Shaping a nanobody against a Brachyspira Smr domain

The surface in question, on an Smr domain-containing protein from Brachyspira, is formed mainly by the N-terminal strand, the loop that follows it and one face of a neighboring helix. The binder is a nanobody of 124 residues.

Target sequence: MNLFIDLHRKSAKEARRYFTSLLMMLCILKLLFGDNLSINIEIVFGRGLHSENKRPILKYVILRQAERYKYFGYKYKLNKKTANGSMIITF

Starting nanobody: QVQLQESGGGLVQAGGSLRLSCTTSGFNFLFSGLSWFRQAPGEEREFVGAIAVLVGITDYADSVKGRFTISRDNAKNTFYLQMNSLKTEDTAVYYCAKSKALWGGYKPEDMEYWGQGTQVTVSS

The predicted pose of the binder on its target:
Amino acid sequence: MNLFIDLHRKSAKEARRYFTSLLMMLCILKLLFGDNLSINIEIVFGRGLHSENKRPILKYVILRQAERYKYFGYKYKLNKKTANGSMIITF
Amino acid sequence: QVQLQESGGGLVQAGGSLRLSCTTSGFNFLFSGLSWFRQAPGEEREFVGAIAVLVGITDYADSVKGRFTISRDNAKNTFYLQMNSLKTEDTAVYYCAKSKALWGGYKPEDMEYWGQGTQVTVSS
């Protein structure tokens, strides 16, 4: 199952809350269904290249959350095809 | 085959309430981003609100925030738009749509499937 989320227009607080909730739900579903559930999800947060005063806060907030909970067994990587403006999580 | 079917439109007096339903089939309802749009005569389609079905999180256009509420019934593959405190400027054809994304993207071009629309008319 290939899923897509676009967070680039969200505040960092909204994006973090939604991402964390989704991440926890998918971890629970993967625990319940195991190898019968395969999920790849792309999360778009933008590259943050517009100005030095508009640092890519959203990108780093989401990456920090992904790293914080990675012990639940998912893997993630920045998507070089979007010039690191998104990441892919694999469950 | 994917289907979205709106129902519940009609004529209502200003200050009144109306509930729209969108019954869906042909896709995984739980892993969906679903939206309501509206179109007044001579205008482009306008975002009204969205729900990420799995998480149950909603978002709304500023013009309807506090008056409109989106909910869902996973067992019926149906989501709803409860419209309260209706104004004459809420008069439009209302469409439900399935987004390409689970969450985010509120432009018409971010939608991959559309319902046929239902007319809502608010009289003064």

Residues are numbered sequentially along each chain, not by an antibody scheme. All structures and binding outcomes here are computed, and none is measured. Each variant makes one or more swaps in the incumbent, the best design so far.

The first variant carries W103→S, G104→Y and K107→I in the binder's CDR3, and predicted binding is diminished. None of the three original residues holds a steady contact with the target, and the variant cannot be placed on it with confidence. The contacts therefore offer no explanation, and the starting design remains the incumbent.

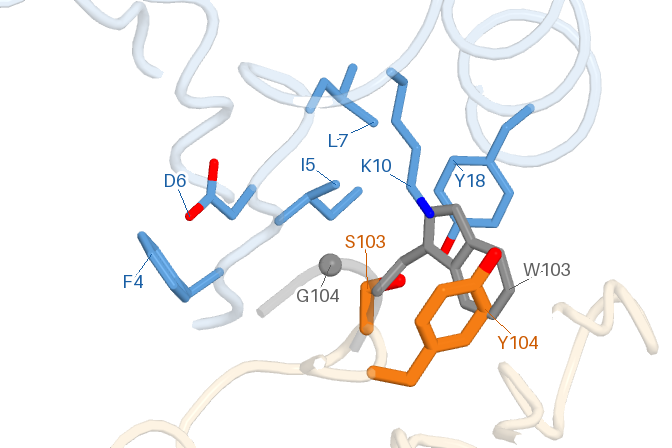
W103→S and G104→Y on the earlier design's pose, with old side chains gray, new ones orange and target residues, including D6, K10 and Y18, blue. Dashes in these pictures mark polar contacts in a single prediction; only those that persist from model to model count as bonds in the text.

Next comes L102→W, also in CDR3, which is predicted to bind more loosely than the incumbent. The leucine has no consistent partner on the target, and with the larger tryptophan no reliable pose emerges. The cause is unclear, and the swap is dropped.

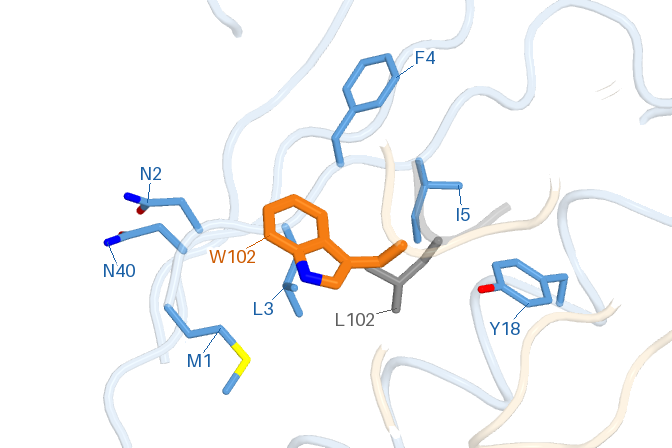
L102→W on the earlier design's pose, near target L3, F4, I5 and Y18.

With A101→G in CDR3, binding is expected to stay level with the incumbent. Glycine removes a methyl group and allows the backbone more freedom. The pose shifts, but neither residue engages the target steadily, and alanine stays.

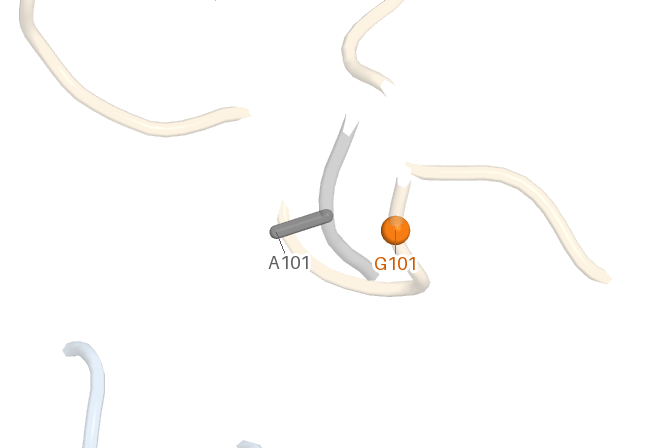
A101→G with the old binder laid onto the new pose and no target residue near enough to draw.

Together, A52→D in CDR2 and K100→R and G105→A in CDR3 are expected to raise affinity greatly. None of the old residues has a settled contact. Now binder D52 hydrogen-bonds to Y18 on the target helix and rests against it, R100 grazes target F4, and A105 still has no steady partner. Binder L102 also comes to lie against target I5.

A carboxylate is a good acceptor for a tyrosine hydroxyl, so D52 is a plausible anchor, although this variant cannot divide the credit. All three swaps pass into the new incumbent.

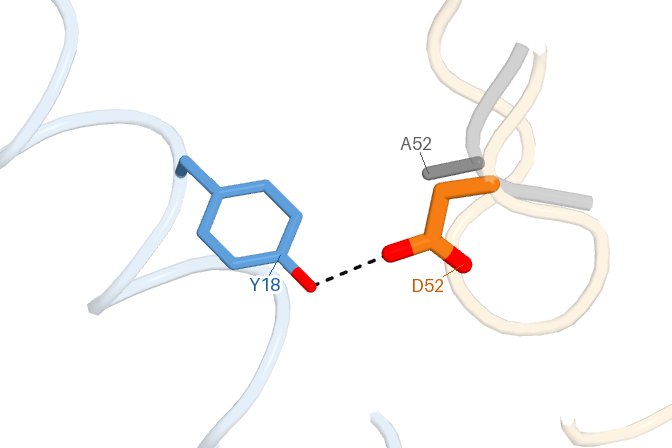
A52→D beside target Y18.

Here L54→M in CDR2 is examined with W103→Y and G104→R, and modelled binding is greatly diminished. In the incumbent, L54 covers M25 and L26 on the target helix. Binder W103 lies against target K10 and Y18 and makes a backbone hydrogen bond with target D6, while binder G104 skims D6 and K10. The variant has no dependable pose. It alters the helix and strand sides of the interface at once, so no single swap can be blamed, and none is kept.

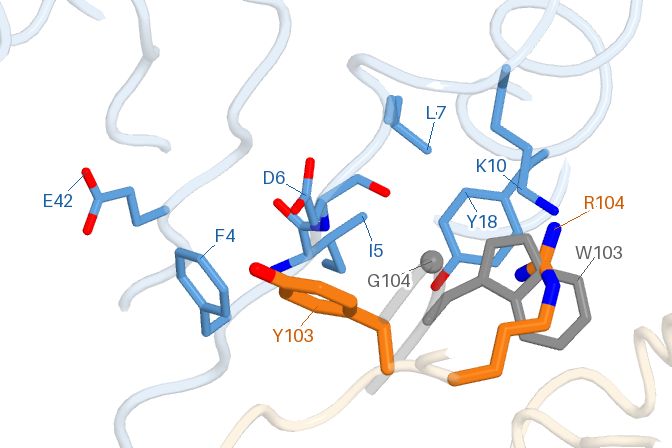
W103→Y and G104→R on the earlier design's pose, near target D6, K10 and Y18.

The combination of F31→Y in CDR1, I57→F in CDR2 and R100→Y is probably indistinguishable from the incumbent in predicted binding. Binder F31 sits on a hydrophobic patch of target M1, L3, L29 and I39, and tyrosine keeps all but I39. Binder F57 extends the isoleucine's contact with target Y18 to R17 and S21. Binder Y100 settles on target F4, and binder V55 gains target S21. The added contact brings no clear net benefit, and the incumbent stands.

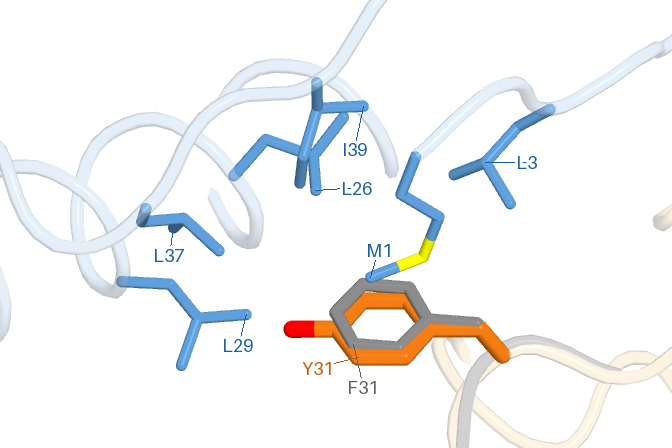
F31→Y among target M1, L3, L29 and I39.

Once F31→V, V55→L in CDR2 and A101→V are made together, binding is expected to decrease. The small V31 keeps only M1 of the target's hydrophobic patch. Binder L55 adds target S21 and M25 to the valine's Y18 and L22, V101 meets target F4 as alanine does, and binder Y106 picks up target R9. With losses and gains mixed, this variant alone cannot show which swap is costly. It is set aside.

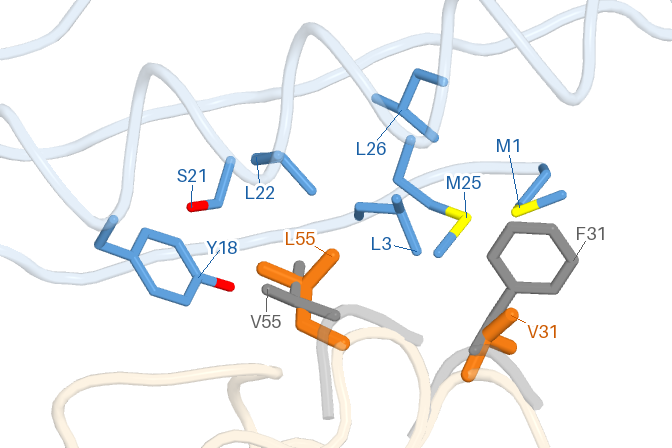
V55→L and F31→V with target M1, L3, Y18, S21, L22 and M25.

N28→I in CDR1, joined by W103→K and G104→R, is expected to lower affinity sharply. Binder N28 only brushes target M1, whereas binder W103 and G104 sit by target D6 and K10. No trustworthy pose is found for the variant. Losing the indole and placing two positive charges near a target lysine is a reasonable explanation, though the swaps are not separated. The incumbent is unchanged.

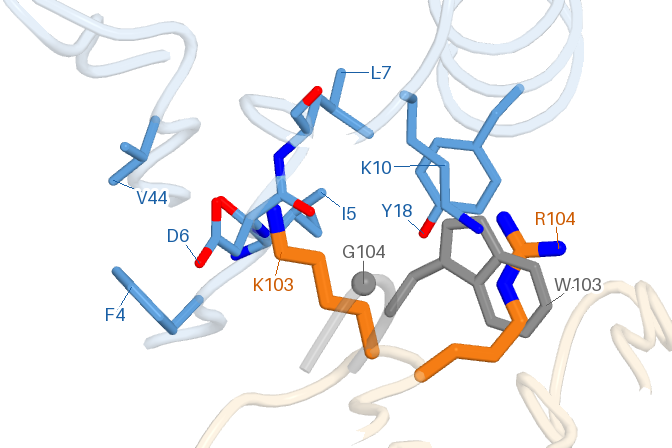
W103→K and G104→R on the earlier design's pose, near target D6, K10 and Y18.

Here V55→L is examined alone, and predicted binding is enhanced. Valine reaches target Y18 and L22, while leucine, one carbon longer, also reaches S21 and M25. These residues lie on successive turns of one helix face, and leucine probably buries that largely nonpolar surface more fully. Binder I57 loses its packing against target Y18, apparently an affordable cost. This variant becomes the incumbent, showing that a useful swap can lie hidden in an unfavorable combination.

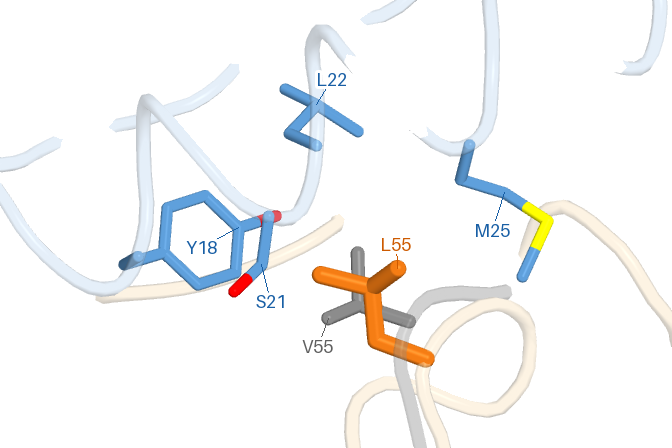
V55→L against target Y18, S21, L22 and M25.

L102→F gives a variant predicted to be looser than the incumbent. Leucine lies against target I5 and makes a backbone hydrogen bond with target F4. Phenylalanine keeps both and adds target L3, and binder I57 regains target Y18. However, binder R100 no longer packs against target F4, nor binder W103 against target K10. The ring may be accommodated at the expense of its CDR3 neighbors, and leucine is retained.

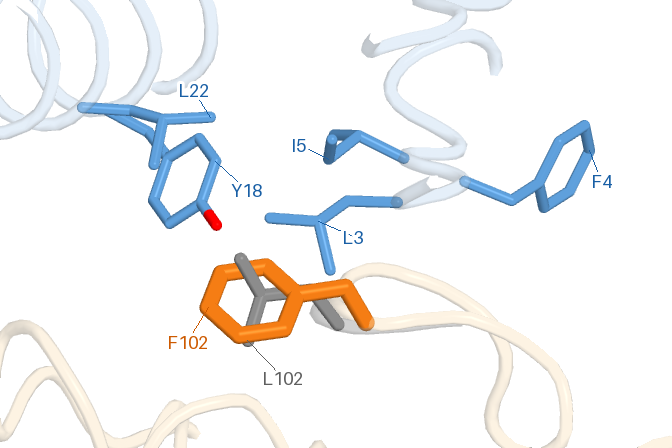
L102→F with target L3, F4, I5, Y18 and L22.

When F31→V is made alone, binding is expected to stay level. Valine keeps target M1 and gives up L3 and L29, so those contacts seem to contribute little. The incumbent keeps F31.

This variant differs from the earlier F31→V, V55→L and A101→V combination only at binder position 101, which points to A101→V as the costly swap there. The contacts do not show why, since alanine and valine both meet target F4.

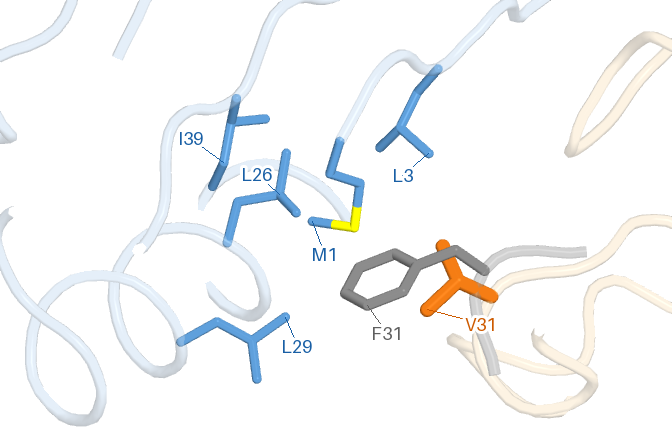
F31→V near target M1, L3, L29 and I39.

D52→S in the binder is expected to lower affinity. Serine still hydrogen-bonds to target Y18 and also packs against it. Binder I57, L102 and Y106 even gain packing with target Y18, L3 and K10, respectively, so the contacts do not account for the decline. One possibility is that a charged carboxylate makes a stronger hydrogen bond to tyrosine than a neutral hydroxyl does. Aspartate stays.

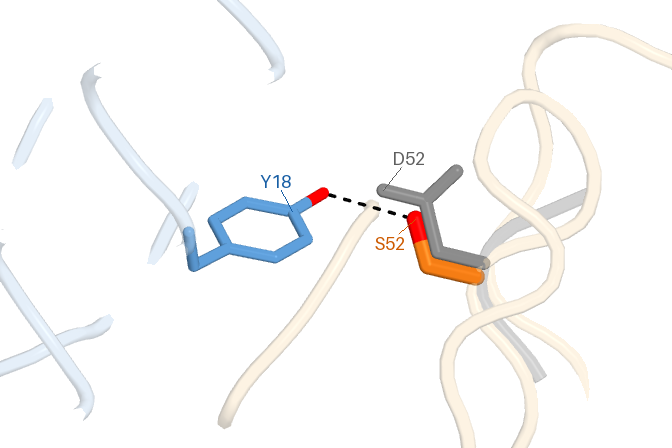
D52→S beside target Y18.

Here A101→Y is examined, and computed binding is essentially unaffected. Alanine touches only target F4, whereas tyrosine stretches along F4, I5 and D6. Binder F31 gains target I39, but binder R100 loses its hold on F4, so the changes may offset one another. Because a large ring is tolerated, the trouble with valine here is more likely its branching next to the backbone than its size. The incumbent keeps alanine.

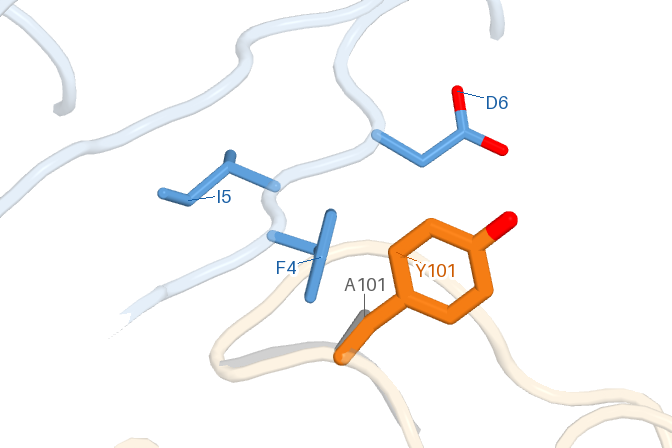
A101→Y alongside target F4, I5 and D6.

The variant with F31→Y, I57→L and L102→P is predicted to be far looser than the incumbent. Before the swaps, binder F31 covers the patch around target M1, I57 only grazes target Y18, and L102 pairs its backbone with target F4. Afterward the binder has no convincing placement. Proline is the leading suspect, because it lacks an amide hydrogen and restricts the backbone, both of which hinder strand pairing. It is not tested alone, however, and all three swaps are discarded.

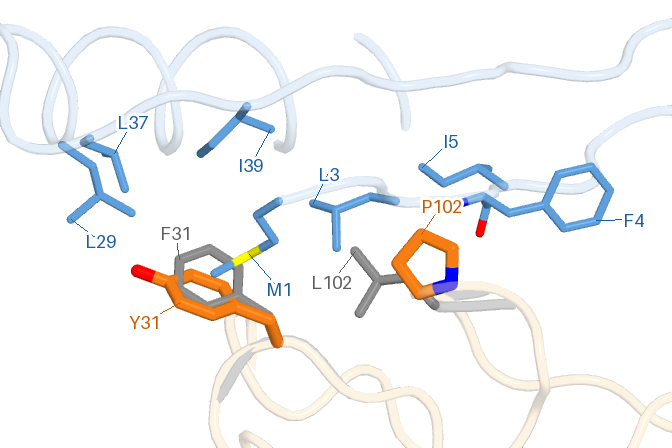
F31→Y and L102→P on the earlier design's pose, near target M1, L3, F4, I5 and L29.

Once D52→N, L55→I and W103→F are combined, binding is expected to fall steeply. Binder N52 loses the hydrogen bond to target Y18 and merely brushes target I5. Binder I55 keeps target S21, L22 and M25 but also loses Y18. Binder F103 preserves the tryptophan's contacts and adds target I5.

Elsewhere, binder Y106 loses its hydrogen bond to target K10, while binder I57 and L102 gain packing with target Y18 and L3. The lost hydrogen bonds and reduced helix coverage probably outweigh these gains, though each swap's share is unknown. None is carried forward.

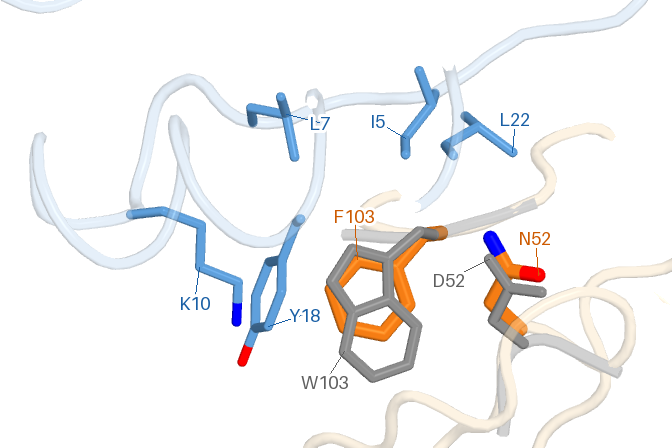
W103→F and D52→N with target I5, K10, Y18 and L22.

G104→A in the binder is expected to reduce affinity. Glycine lies just within reach of target D6 and K10. Alanine presses against K10, and binder W103 loses its own packing with that lysine, as it does with L102→F. The added methyl group may crowd this corner, or the loop may need a backbone shape that glycine adopts more easily. Glycine is retained.

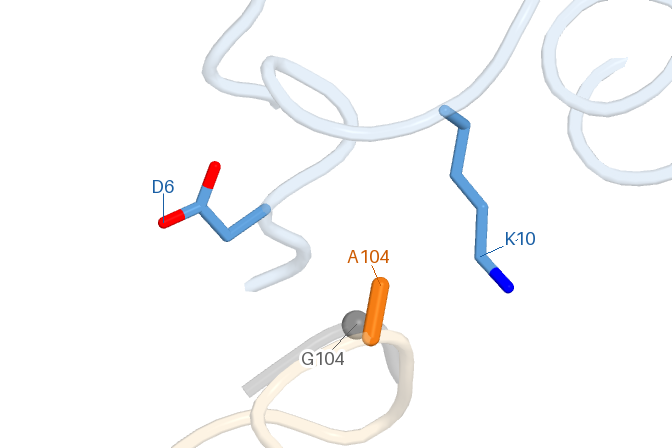
G104→A beside target D6 and K10.

The best design overall carries A52→D, V55→L, K100→R and G105→A. It is predicted to bind far better than the starting nanobody, and its interface is modelled with confidence.

Final nanobody: QVQLQESGGGLVQAGGSLRLSCTTSGFNFLFSGLSWFRQAPGEEREFVGAIDVLLGITDYADSVKGRFTISRDNAKNTFYLQMNSLKTEDTAVYYCAKSRALWGAYKPEDMEYWGQGTQVTVSS

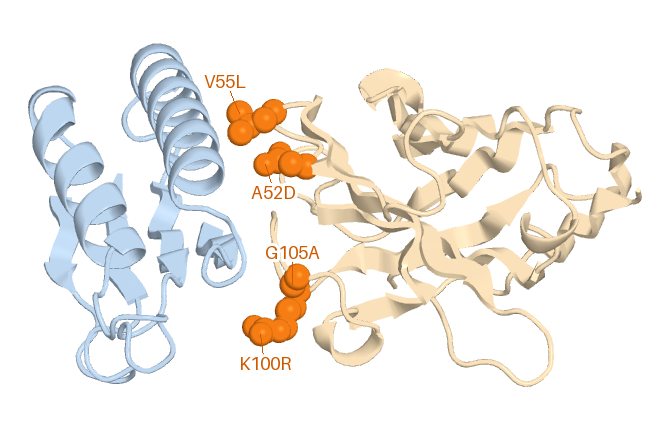
The whole final complex, with the target pale blue, the binder pale orange and side chains that differ from the start as orange spheres.

The predictions favor a binder that holds the target helix with CDR2 and pairs with the target strand through CDR3. On the helix side, they prefer aspartate at binder position 52, hydrogen-bonded to target Y18, and leucine at 55, spanning target Y18, S21, L22 and M25. Binder L54 adds nonpolar contact with M25.

Along the strand, they favor leucine at binder position 102 and tryptophan at 103, whose backbones bond to target F4 and D6, followed by glycine at 104. The case for tryptophan is less direct, since it is only ever replaced alongside other swaps. Target K10 is held by packing from binder W103, a salt bridge from D59 and a hydrogen bond from Y106. Binder R100 and A101 rest on target F4.

Binder position 31 tolerates a smaller hydrophobic side chain, and 101 accepts tyrosine but apparently not valine. The predictions argue against a neutral replacement for binder D52, an aromatic ring or probably proline at 102, and even a small side chain at 104. Extra contact tends to bring no predicted gain when it displaces the packing that CDR3 already makes with target F4 and K10.